# Nanobody substitutions against a mycobacterial DUF3298 protein

Target, a DUF3298 domain-containing protein from Mycobacterium: MRHINEKDIAELIRRYNEWRRIYYYAGQAEPNEPDWQNDRLYFSDGYPYPDWSAYILERDPEGQYHVLHASTERRNIPLETSRAVFSRIQDAGKYIVYEIADLLRVSLGLDSLEKKWRDAGLDPEVNKIFLSDKQAKYELRSDAKAYLIAYSGGIQPYHHILRLSYDQLDVALLEGFPESVTNRLPANPR

Starting nanobody: EVQLQASGGGFVQPGGSLRLSCAASGYTDGIAYMGWFRQAPGKEREFVSAINGNNGSRTYYADSVKGRFTISRDNSKNTVYLQMNSLRAEDTATYYCAPGGFYPGGRFGAAYDYWGQGTQVTVSS

A model of the two together, with the target as the first chain:
């Protein structure tokens, strides 16, 4: 098992907390602050109240970044399921930002980025490679070391994050937000 | 749906060893952790050990079994093992395997009320 380098997570934490502020500006209950538990980083929503959930980031011995999802769904202890495994920390980070931000979009009545990416299908700059009947790797054509591993069924829409910077992802996620929210953001937030 | 079969229990003297197996069948894809729990008569079920279901890179142990028990998995057989060494009378219990997850604050627990059949471990002179 490997620890997550603090420098490598600093941008993720900053970006996630910016989206928590965007929740607040939008009048929505923001997700919890990130929380370390035994070398796992929790991005929780609604904790500690019943039916809370979390995205969980952890690193394996090979240096890959696992993102899991935990949900209580009327259980005392949440069931954890794997969502994806990423080769790069920034991709795991963008995935977590995408998940919480796209949920906010739906809450505001905006079209989800998930739907846009699902309708677009496989990104032309990404290869989908079957690893087994249950797992597939999505990797950039320009850099095979930039990849994610996910369930093999269908086309997982979030693979589109592999091509984006954090800033490009934020631009996509903020599209259509009310001026009452965007006017409260820094003029040059990057 | 998910079928979990624990086996490998038996009678053993103090200081002895046993190896338990948990064979899983049905839908196990996506379950992040598989764990061992035990229950002695008249006591609450307690956590023993857990292993990450993806690649087995992360393991957990209750303080009472650290250094004596080792959890492992064989991905080719979809089976989780619990090697129990230096057994003590207080290890006597029915042992169960179940899928699980973490509660913030570092506590591991079973996610379902369904436990399947257990396997009896009896440690006695």
């Amino acid at each position: 098992m490997r620890h997550i380098n603090e420098k490598d997570i600093a941008e993720l934490i900053r970006r996630y907390n910016e989206w928590r502020r965007i929740y607040y500006y939008a009048g929505q209950a923001e997700p919890n602050e990130p929380d370390w538990q035994n070398d796992r980083l929790y991005f929780s929503d609604g904790y500690p109240y019943p039916d809370w959930s979390a995205y969980i980031l952890e690193r394996d011995p090979e240096g890959q970044y696992h993102v899991l999802h935990a949900s209580t769904e009327r259980r005392n202890i949440p069931l954890e399921t794997s969502r994806a495994v990423f080769s790069r920390i920034q991709d795991a980070g963008k995935y977590i930002v995408y998940e919480i931000a796209d949920l906010l979009r739906v809450s505001l009545g905006l079209d989800s980025l998930e739907k846009k990416w699902r309708d677009a299908g496989l990104d032309p700059e990404v290869n989908k490679i079957f690893l087994s009947d249950k797992q597939a790797k999505y990797e950039l054509r320009s850099d095979a070391k930039a990849y994610l591993i996910a369930y093999s069924g269908g086309i997982q829409p979030y693979h589109h994050i592999l091509r984006l910077s954090y800033d490009q992802l934020d631009v996509a996620l903020l599209e259509g937000f009310p001026e009452s929210v965007t006017n409260r953001l820094p003029a040059n937030p990057r | 749906e998910v079928q979990l079969q624990a086996s490998g229990g038996g009678f053993v003297q103090p200081g002895g060893s046993l190896r338990l197996s948990c064979a899983a069948s049905g839908y196990t894809d996506g379950i992040a952790y598989m764990g061992w729990f035990r229950q002695a008569p008249g006591k609450e079920r307690e956590f023993v050990s857990a292993i990450n279901g993806n690649n087995g890179s992360r393991t957990y142990y209750a303080d009472s079994v650290k250094g004596r028990f080792t959890i492992s998995r064989d991905n080719s057989k979809n089976t989780v093992y619990l090697q129990m060494n230096s057994l003590r009378a207080e290890d006597t219990a029915t042992y169960y395997c179940a899928p699980g997850g973490f509660y913030p604050g570092g506590r591991f627990g079973a996610a379902y009320d369904y436990w399947g059949q257990g396997t009896q471990v009896t440690v006695s002179s």

The site was a stretch of target β-strands and their flanking loops, including acidic Glu58, Asp60 and Glu80, nonpolar Leu68, Ile77, Pro78 and Leu79, and aromatic Tyr47 and Trp52. All substitutions were in the nanobody, and numbering is sequential along each chain rather than by an antibody scheme. Every structure and effect described here came from prediction, and no binding was measured.

## Step 1: Gly101 to Met

Predicted binding was much weaker than for the starting design. Gly101, in CDR3, had only grazed target Pro78 and Glu80, and with Met the complex could not be modelled reliably. A long side chain probably had no room so near the target backbone.

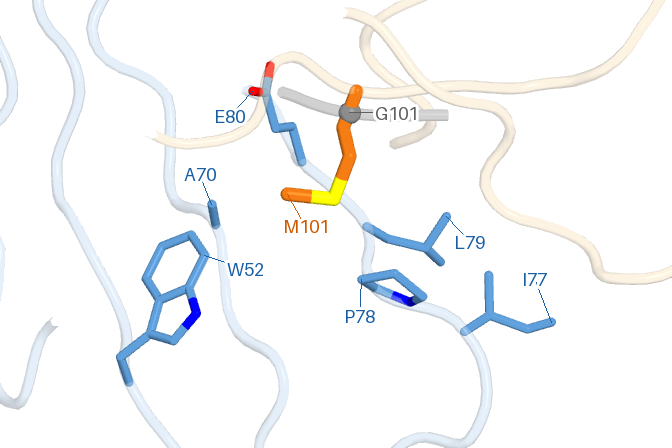
Gly101 to Met near target Trp52, Pro78 and Glu80, with the old side chain in gray, the new one in orange and target residues in blue. Each close-up shows one of several predicted models, with close polar atoms joined by dashes; the text goes by what most predictions agree on, which may be fewer bonds.

## Step 2: Asp29 to Gly

This substitution was expected to hurt binding badly. Asp29, in CDR1, had lain against target Lys134 and formed a salt bridge with it, whereas the Gly variant had no dependable pose. Losing the charge pair, loosening the loop, or both could have been responsible.

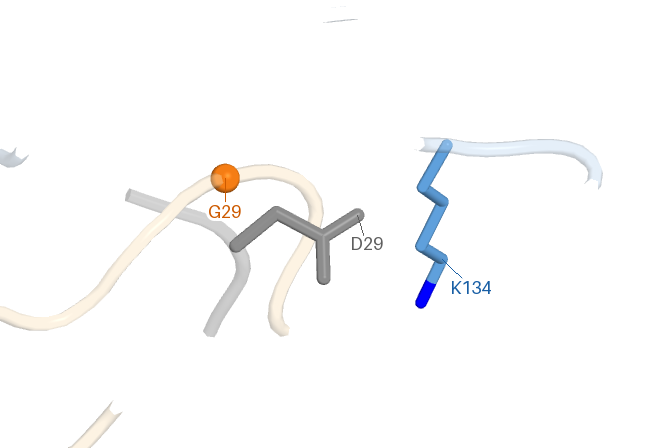
Asp29 to Gly beside target Lys134, with the variant laid onto the earlier pose.

## Step 3: Gly100 to Leu

The Leu variant underperformed the starting design in silico. Gly100 in CDR3 had lightly touched target Pro78, Leu79 and Glu80, and with Leu the nanobody's placement became uncertain. The loop may have needed glycine's small size or backbone freedom.

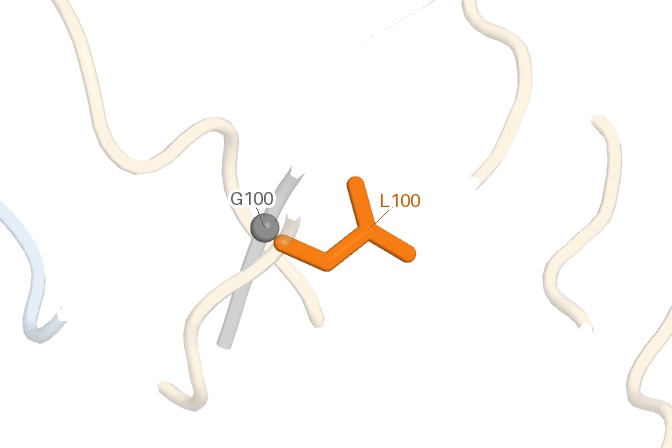
Gly100 to Leu, with no target residue close enough to be drawn.

## Step 4: Tyr33 to Asp, Tyr103 to Ala and Gly109 to Ile

Together, these greatly reduced predicted binding, and no convincing complex emerged. Tyr33 in CDR1 had hydrogen-bonded to target Glu58 and packed against Glu80, so Asp would have put a negative charge among acids. In CDR3, Ala removed a ring that had covered target Ile77 and Pro78, while Ile added bulk where Gly109 had skimmed Ile77. Any of the three could have contributed.

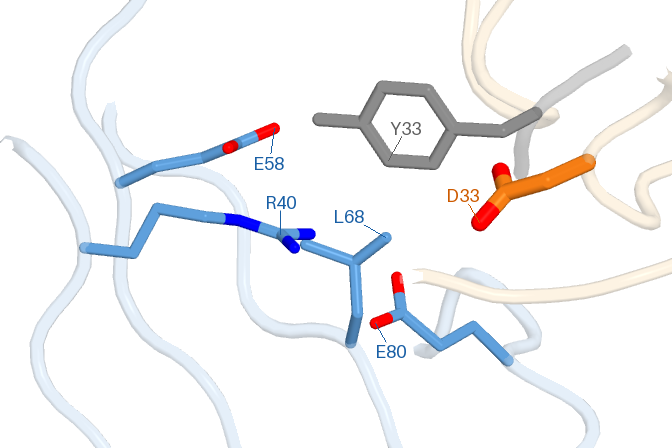
Tyr33 to Asp near target Arg40, Glu58, Leu68 and Glu80.

## Step 5: Asn55 to Ala

Predicted binding was much stronger, and this became the best design so far. Asn55, in CDR2, had hydrogen-bonded to target Asp60, while Ala only brushed Asp60, Gln64 and His66. Elsewhere, nanobody Ala32 gained packing against target Ser82, and nanobody Ser57 lost its contact with target Pro61. Giving up a hydrogen bond was apparently worthwhile, perhaps because a smaller residue let the loop settle more comfortably.

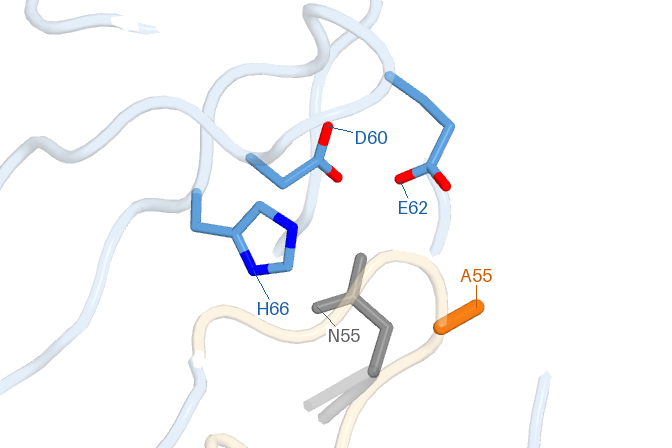
Asn55 to Ala beside target Asp60, Glu62 and His66.

## Step 6: Gly56 to Asn

This variant was expected to be a far weaker binder than the Ala55 design. Both Gly and Asn made only glancing contact with target Asp60 and Glu62, so the contacts did not explain the loss. One possibility is that this part of CDR2 favored a backbone shape easiest for glycine.

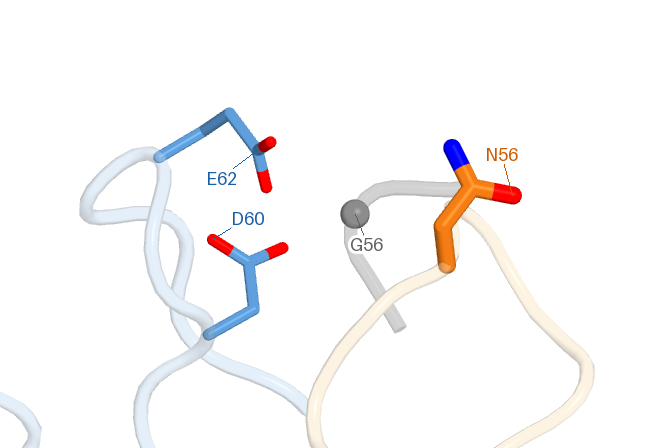
Gly56 to Asn near target Asp60 and Glu62.

## Step 7: Gly56 to Asp, Ala111 to Tyr and Tyr112 to Phe

Predicted binding fell sharply with this combination. Asp56 brought a negative charge close to target Glu62. In CDR3, Ala111 had rested on target Ile77, whereas Tyr reached across Arg75, Ile77, Pro78 and Leu79 and hydrogen-bonded to the target backbone. Neither residue at nanobody position 112 held a steady contact. Given the previous step, losing Gly56 was a plausible cause, though it was not isolated here.

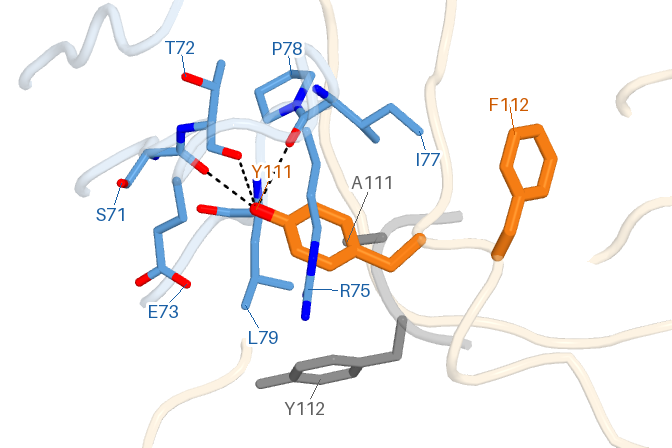
Ala111 to Tyr and Tyr112 to Phe near target Ser71, Arg75, Ile77, Pro78 and Leu79.

## Step 8: Arg58 to Ser

Predicted binding was essentially unchanged, and Arg was kept. This CDR2 arginine had packed against target Glu58 and formed a salt bridge with it, while Ser merely skirted target residues 58 to 61. A backbone hydrogen bond from nanobody Gly101 to target Pro78 also disappeared. The salt bridge seemed to add little overall, as is common when charged groups must shed water to pair.

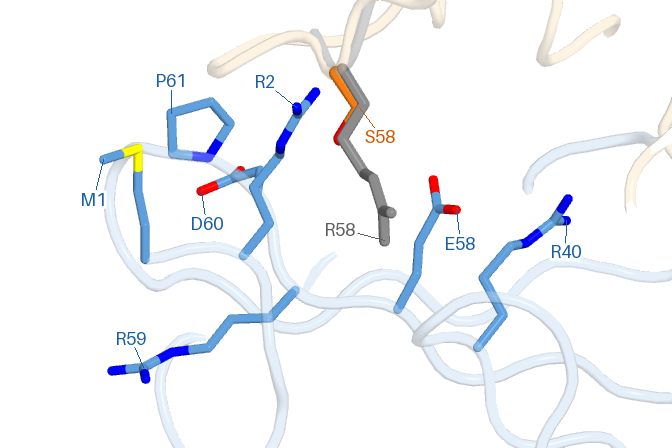
Arg58 to Ser near target Arg40, Glu58, Asp60 and Pro61.

## Step 9: Ala110 to Trp

The Trp variant greatly underperformed the best design so far in silico. Ala110, in CDR3, had just reached target Ile77, and with Trp no trustworthy pose was found. Although the neighboring surface was nonpolar, the large indole ring probably did not fit.

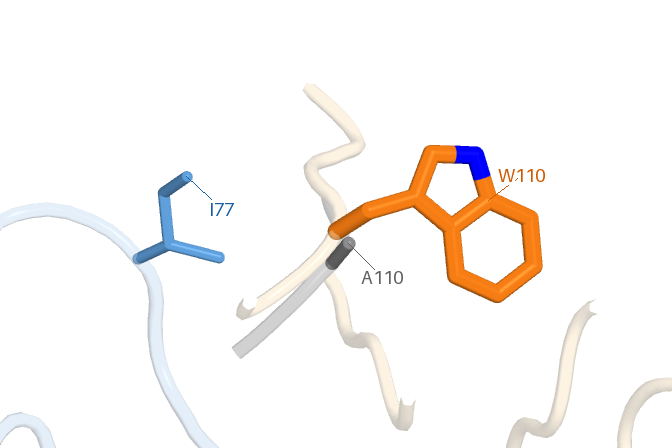
Ala110 to Trp beside target Ile77.

## Step 10: Arg58 to Ile

Predicted binding improved, and Ile58 joined Ala55 in the best design so far. In place of the salt bridge to target Glu58, Ile packed against Glu58, Asp60 and His66. Nanobody Asn52 switched its hydrogen bond from target Glu58 to His66, and Ala55 gained a backbone hydrogen bond to target Gln64 and packing against Val85. In CDR3, Phe102 and Tyr103 lost hydrogen bonds to target Tyr42 and Asn76, respectively.

Since Ser had made little difference, the gain probably came from the fit of the branched nonpolar side chain, rather than simply from removing Arg.

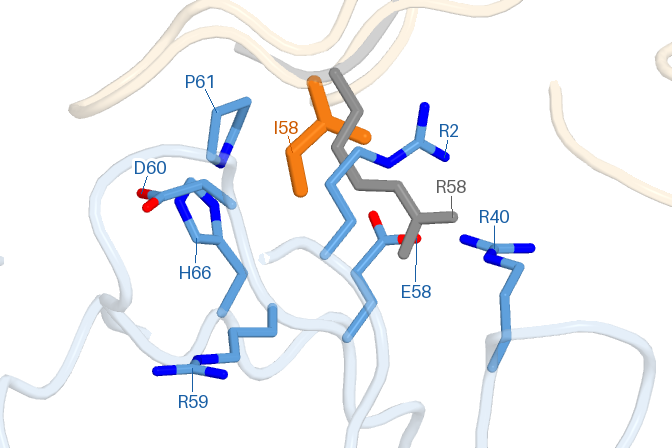
Arg58 to Ile beside target Glu58, Asp60 and His66.

## Step 11: Tyr33 to Phe

Removing this hydroxyl made predicted binding much weaker. Tyr33 had hydrogen-bonded to target Glu58 and packed against Glu58, Leu68 and Glu80, but Phe retained only the Glu80 contact. Nanobody Ala55 lost its hold on target Gln64 and Val85, and framework Tyr60 came away from target Arg2, although Tyr103 gained contact with target Asn76. The hydroxyl therefore appeared to anchor the ring and help seat neighboring CDR2.

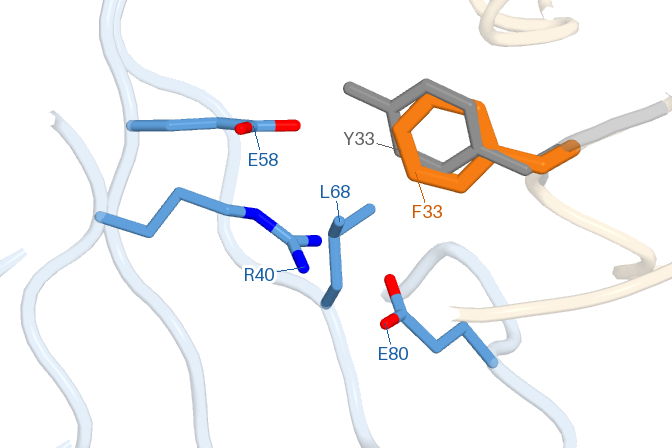
Tyr33 to Phe near target Glu58, Leu68 and Glu80.

## Step 12: Pro104 to Ile

This left predicted binding about the same, so Pro stayed. At this CDR3 position, Pro lay against target Gln37, Tyr47 and Trp52. Ile kept those contacts and added Tyr42, suggesting that this aromatic patch accepted either compact nonpolar side chain.

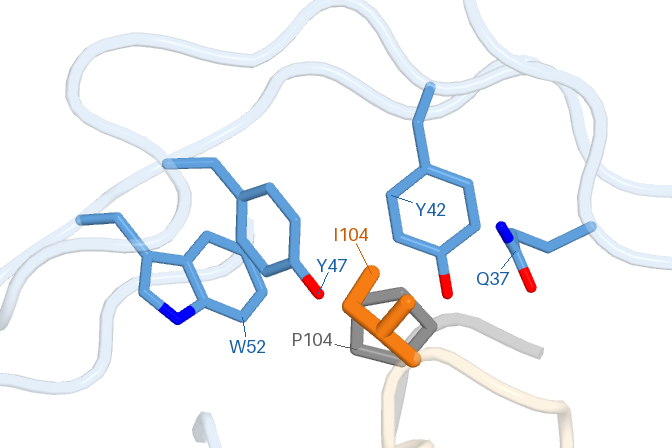
Pro104 to Ile among target Gln37, Tyr42, Tyr47 and Trp52.

## Step 13: Ala55 to Gly

Gly performed about as well as Ala in silico and was not adopted. Ala55 had packed against target Val85 and Ile149, with a backbone hydrogen bond to Gln64, whereas Gly touched the area only lightly. Nanobody Gly56 gained a backbone hydrogen bond to target Asp60, while Gly100 and Gly101 lost theirs to target Glu80 and Pro78. The tie suggested that the gain in step 5 owed more to removing Asn than to alanine's methyl group.

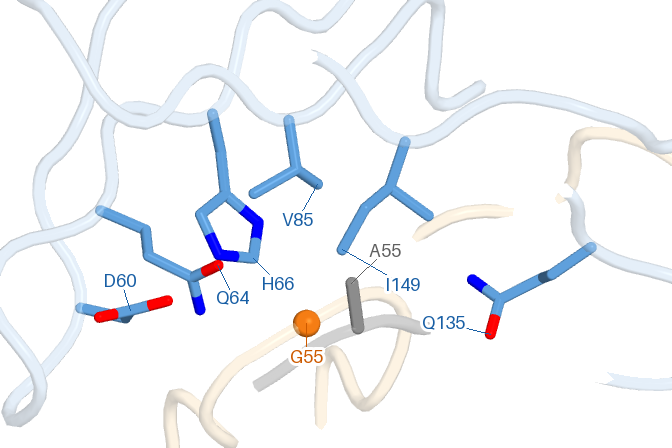
Ala55 to Gly near target Asp60, Gln64, Val85 and Ile149.

## Step 14: Tyr33 to Arg

Arg was expected to hurt binding severely. It could in principle have paired with target Glu58 or Glu80, yet the prediction found no reliable pose. A flexible, charged chain apparently could not replace tyrosine's ring against target Leu68 and its well-placed hydrogen bond to Glu58.

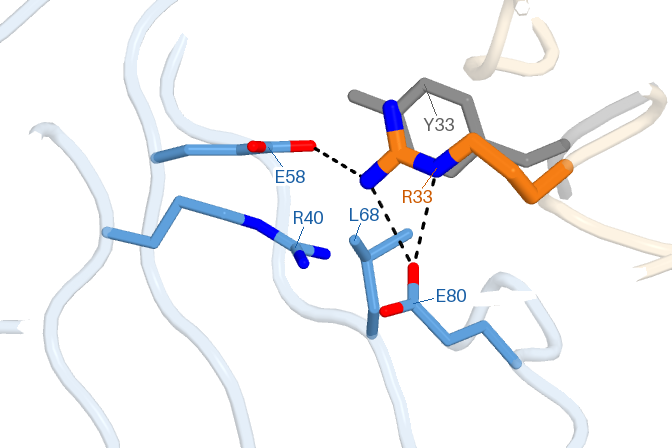
Tyr33 to Arg near target Arg40, Glu58, Leu68 and Glu80.

## Step 15: Ala32 to Arg, Gly101 to Ala and Tyr103 to Phe

The result was expected to be a much weaker binder, and its pose was uncertain. Ala32 in CDR1 had nestled against target Leu68, Glu80, Thr81 and Ser82, with a backbone hydrogen bond to Glu80. Gly101 had bonded to the backbone of target Pro78, and Tyr103 had rested on target Ile77. Crowding at nanobody position 32 or 101 seemed likely, but the three effects could not be separated.

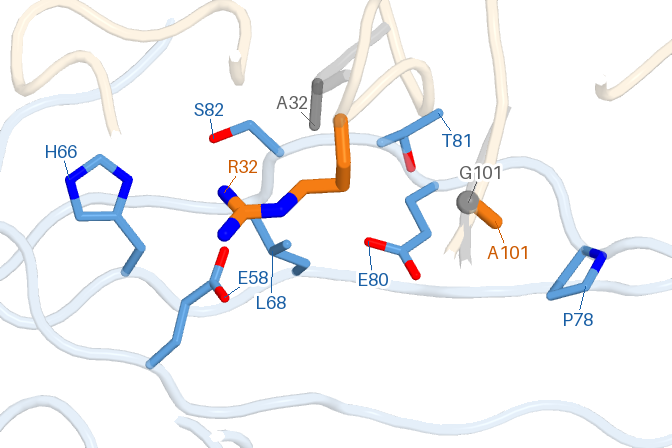
Ala32 to Arg and Gly101 to Ala near target Leu68, Pro78, Glu80 and Ser82, with the variant laid onto the earlier pose.

## Step 16: Thr59 to Asn, Tyr103 to Trp and Tyr112 to Phe

This variant outperformed the best design so far in silico, and all three substitutions were kept. Where Tyr103 had packed against target Ile77, Trp spread over Trp52, Thr72, Asn76, Ile77 and Pro78. Thr59 in CDR2 and Tyr112 had only grazed target Arg2 and Leu79, respectively, and neither replacement made a lasting contact.

Nanobody Phe102 regained its backbone hydrogen bond to target Tyr42, while Gly101 lost its bond to target Pro78 and Ala111 left target Leu79. The broader ring at 103 was the most plausible source of the gain, but it was never tested alone.

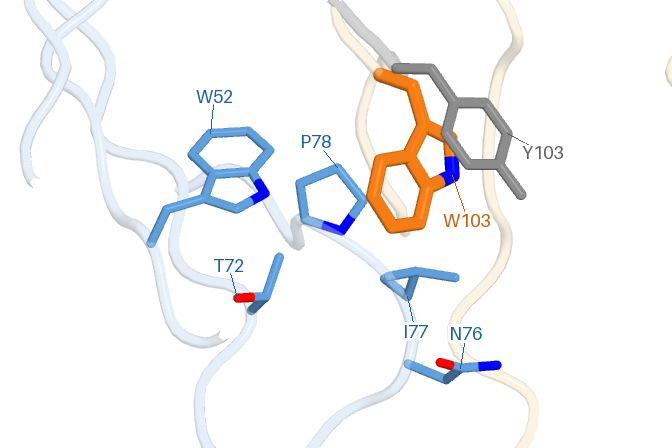
Tyr103 to Trp among target Trp52, Thr72, Asn76, Ile77 and Pro78.

## The resulting design

The best design overall came from step 16 and carried Ala55, Ile58, Asn59, Trp103 and Phe112. Its interface was confidently modelled, and its predicted binding was much stronger than that of the starting nanobody.

Final sequence: EVQLQASGGGFVQPGGSLRLSCAASGYTDGIAYMGWFRQAPGKEREFVSAINGNAGSINYYADSVKGRFTISRDNSKNTVYLQMNSLRAEDTATYYCAPGGFWPGGRFGAAFDYWGQGTQVTVSS

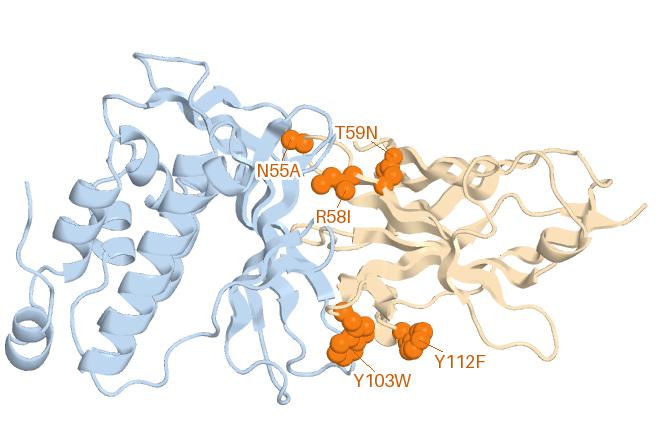
The final complex, with the target in pale blue, the nanobody in pale orange and the side chains that differ from the start as orange spheres.

## What the target wanted from a binder

The predictions favored close backbone pairing with the target, joining nanobody Gly30 to target Ser82, and nanobody Ala32, Gly100 and Phe102 to target Glu80. Beside this, position 33 needed tyrosine, with its ring on target Leu68 and Glu80 and its hydroxyl bonded to Glu58. Asp29 was also worth keeping, although its salt bridge was not among the final contacts.

In CDR2, the models preferred Ala or Gly at 55, Gly at 56 and a branched nonpolar residue at 58, against target Glu58, Asp60 and His66. In CDR3, they accepted Pro or Ile at 104 on the target's aromatic patch. They appeared to favor a broad ring at 103 over target Ile77 and Pro78, though that evidence came only from combined substitutions.

The predictions argued against bulk at nanobody positions 100, 101 and 110, and less conclusively at 32. They also gave no reason to choose residues by charge alone: despite the acidic target surface, Arg failed to replace Tyr33 and was bettered by Ile at 58.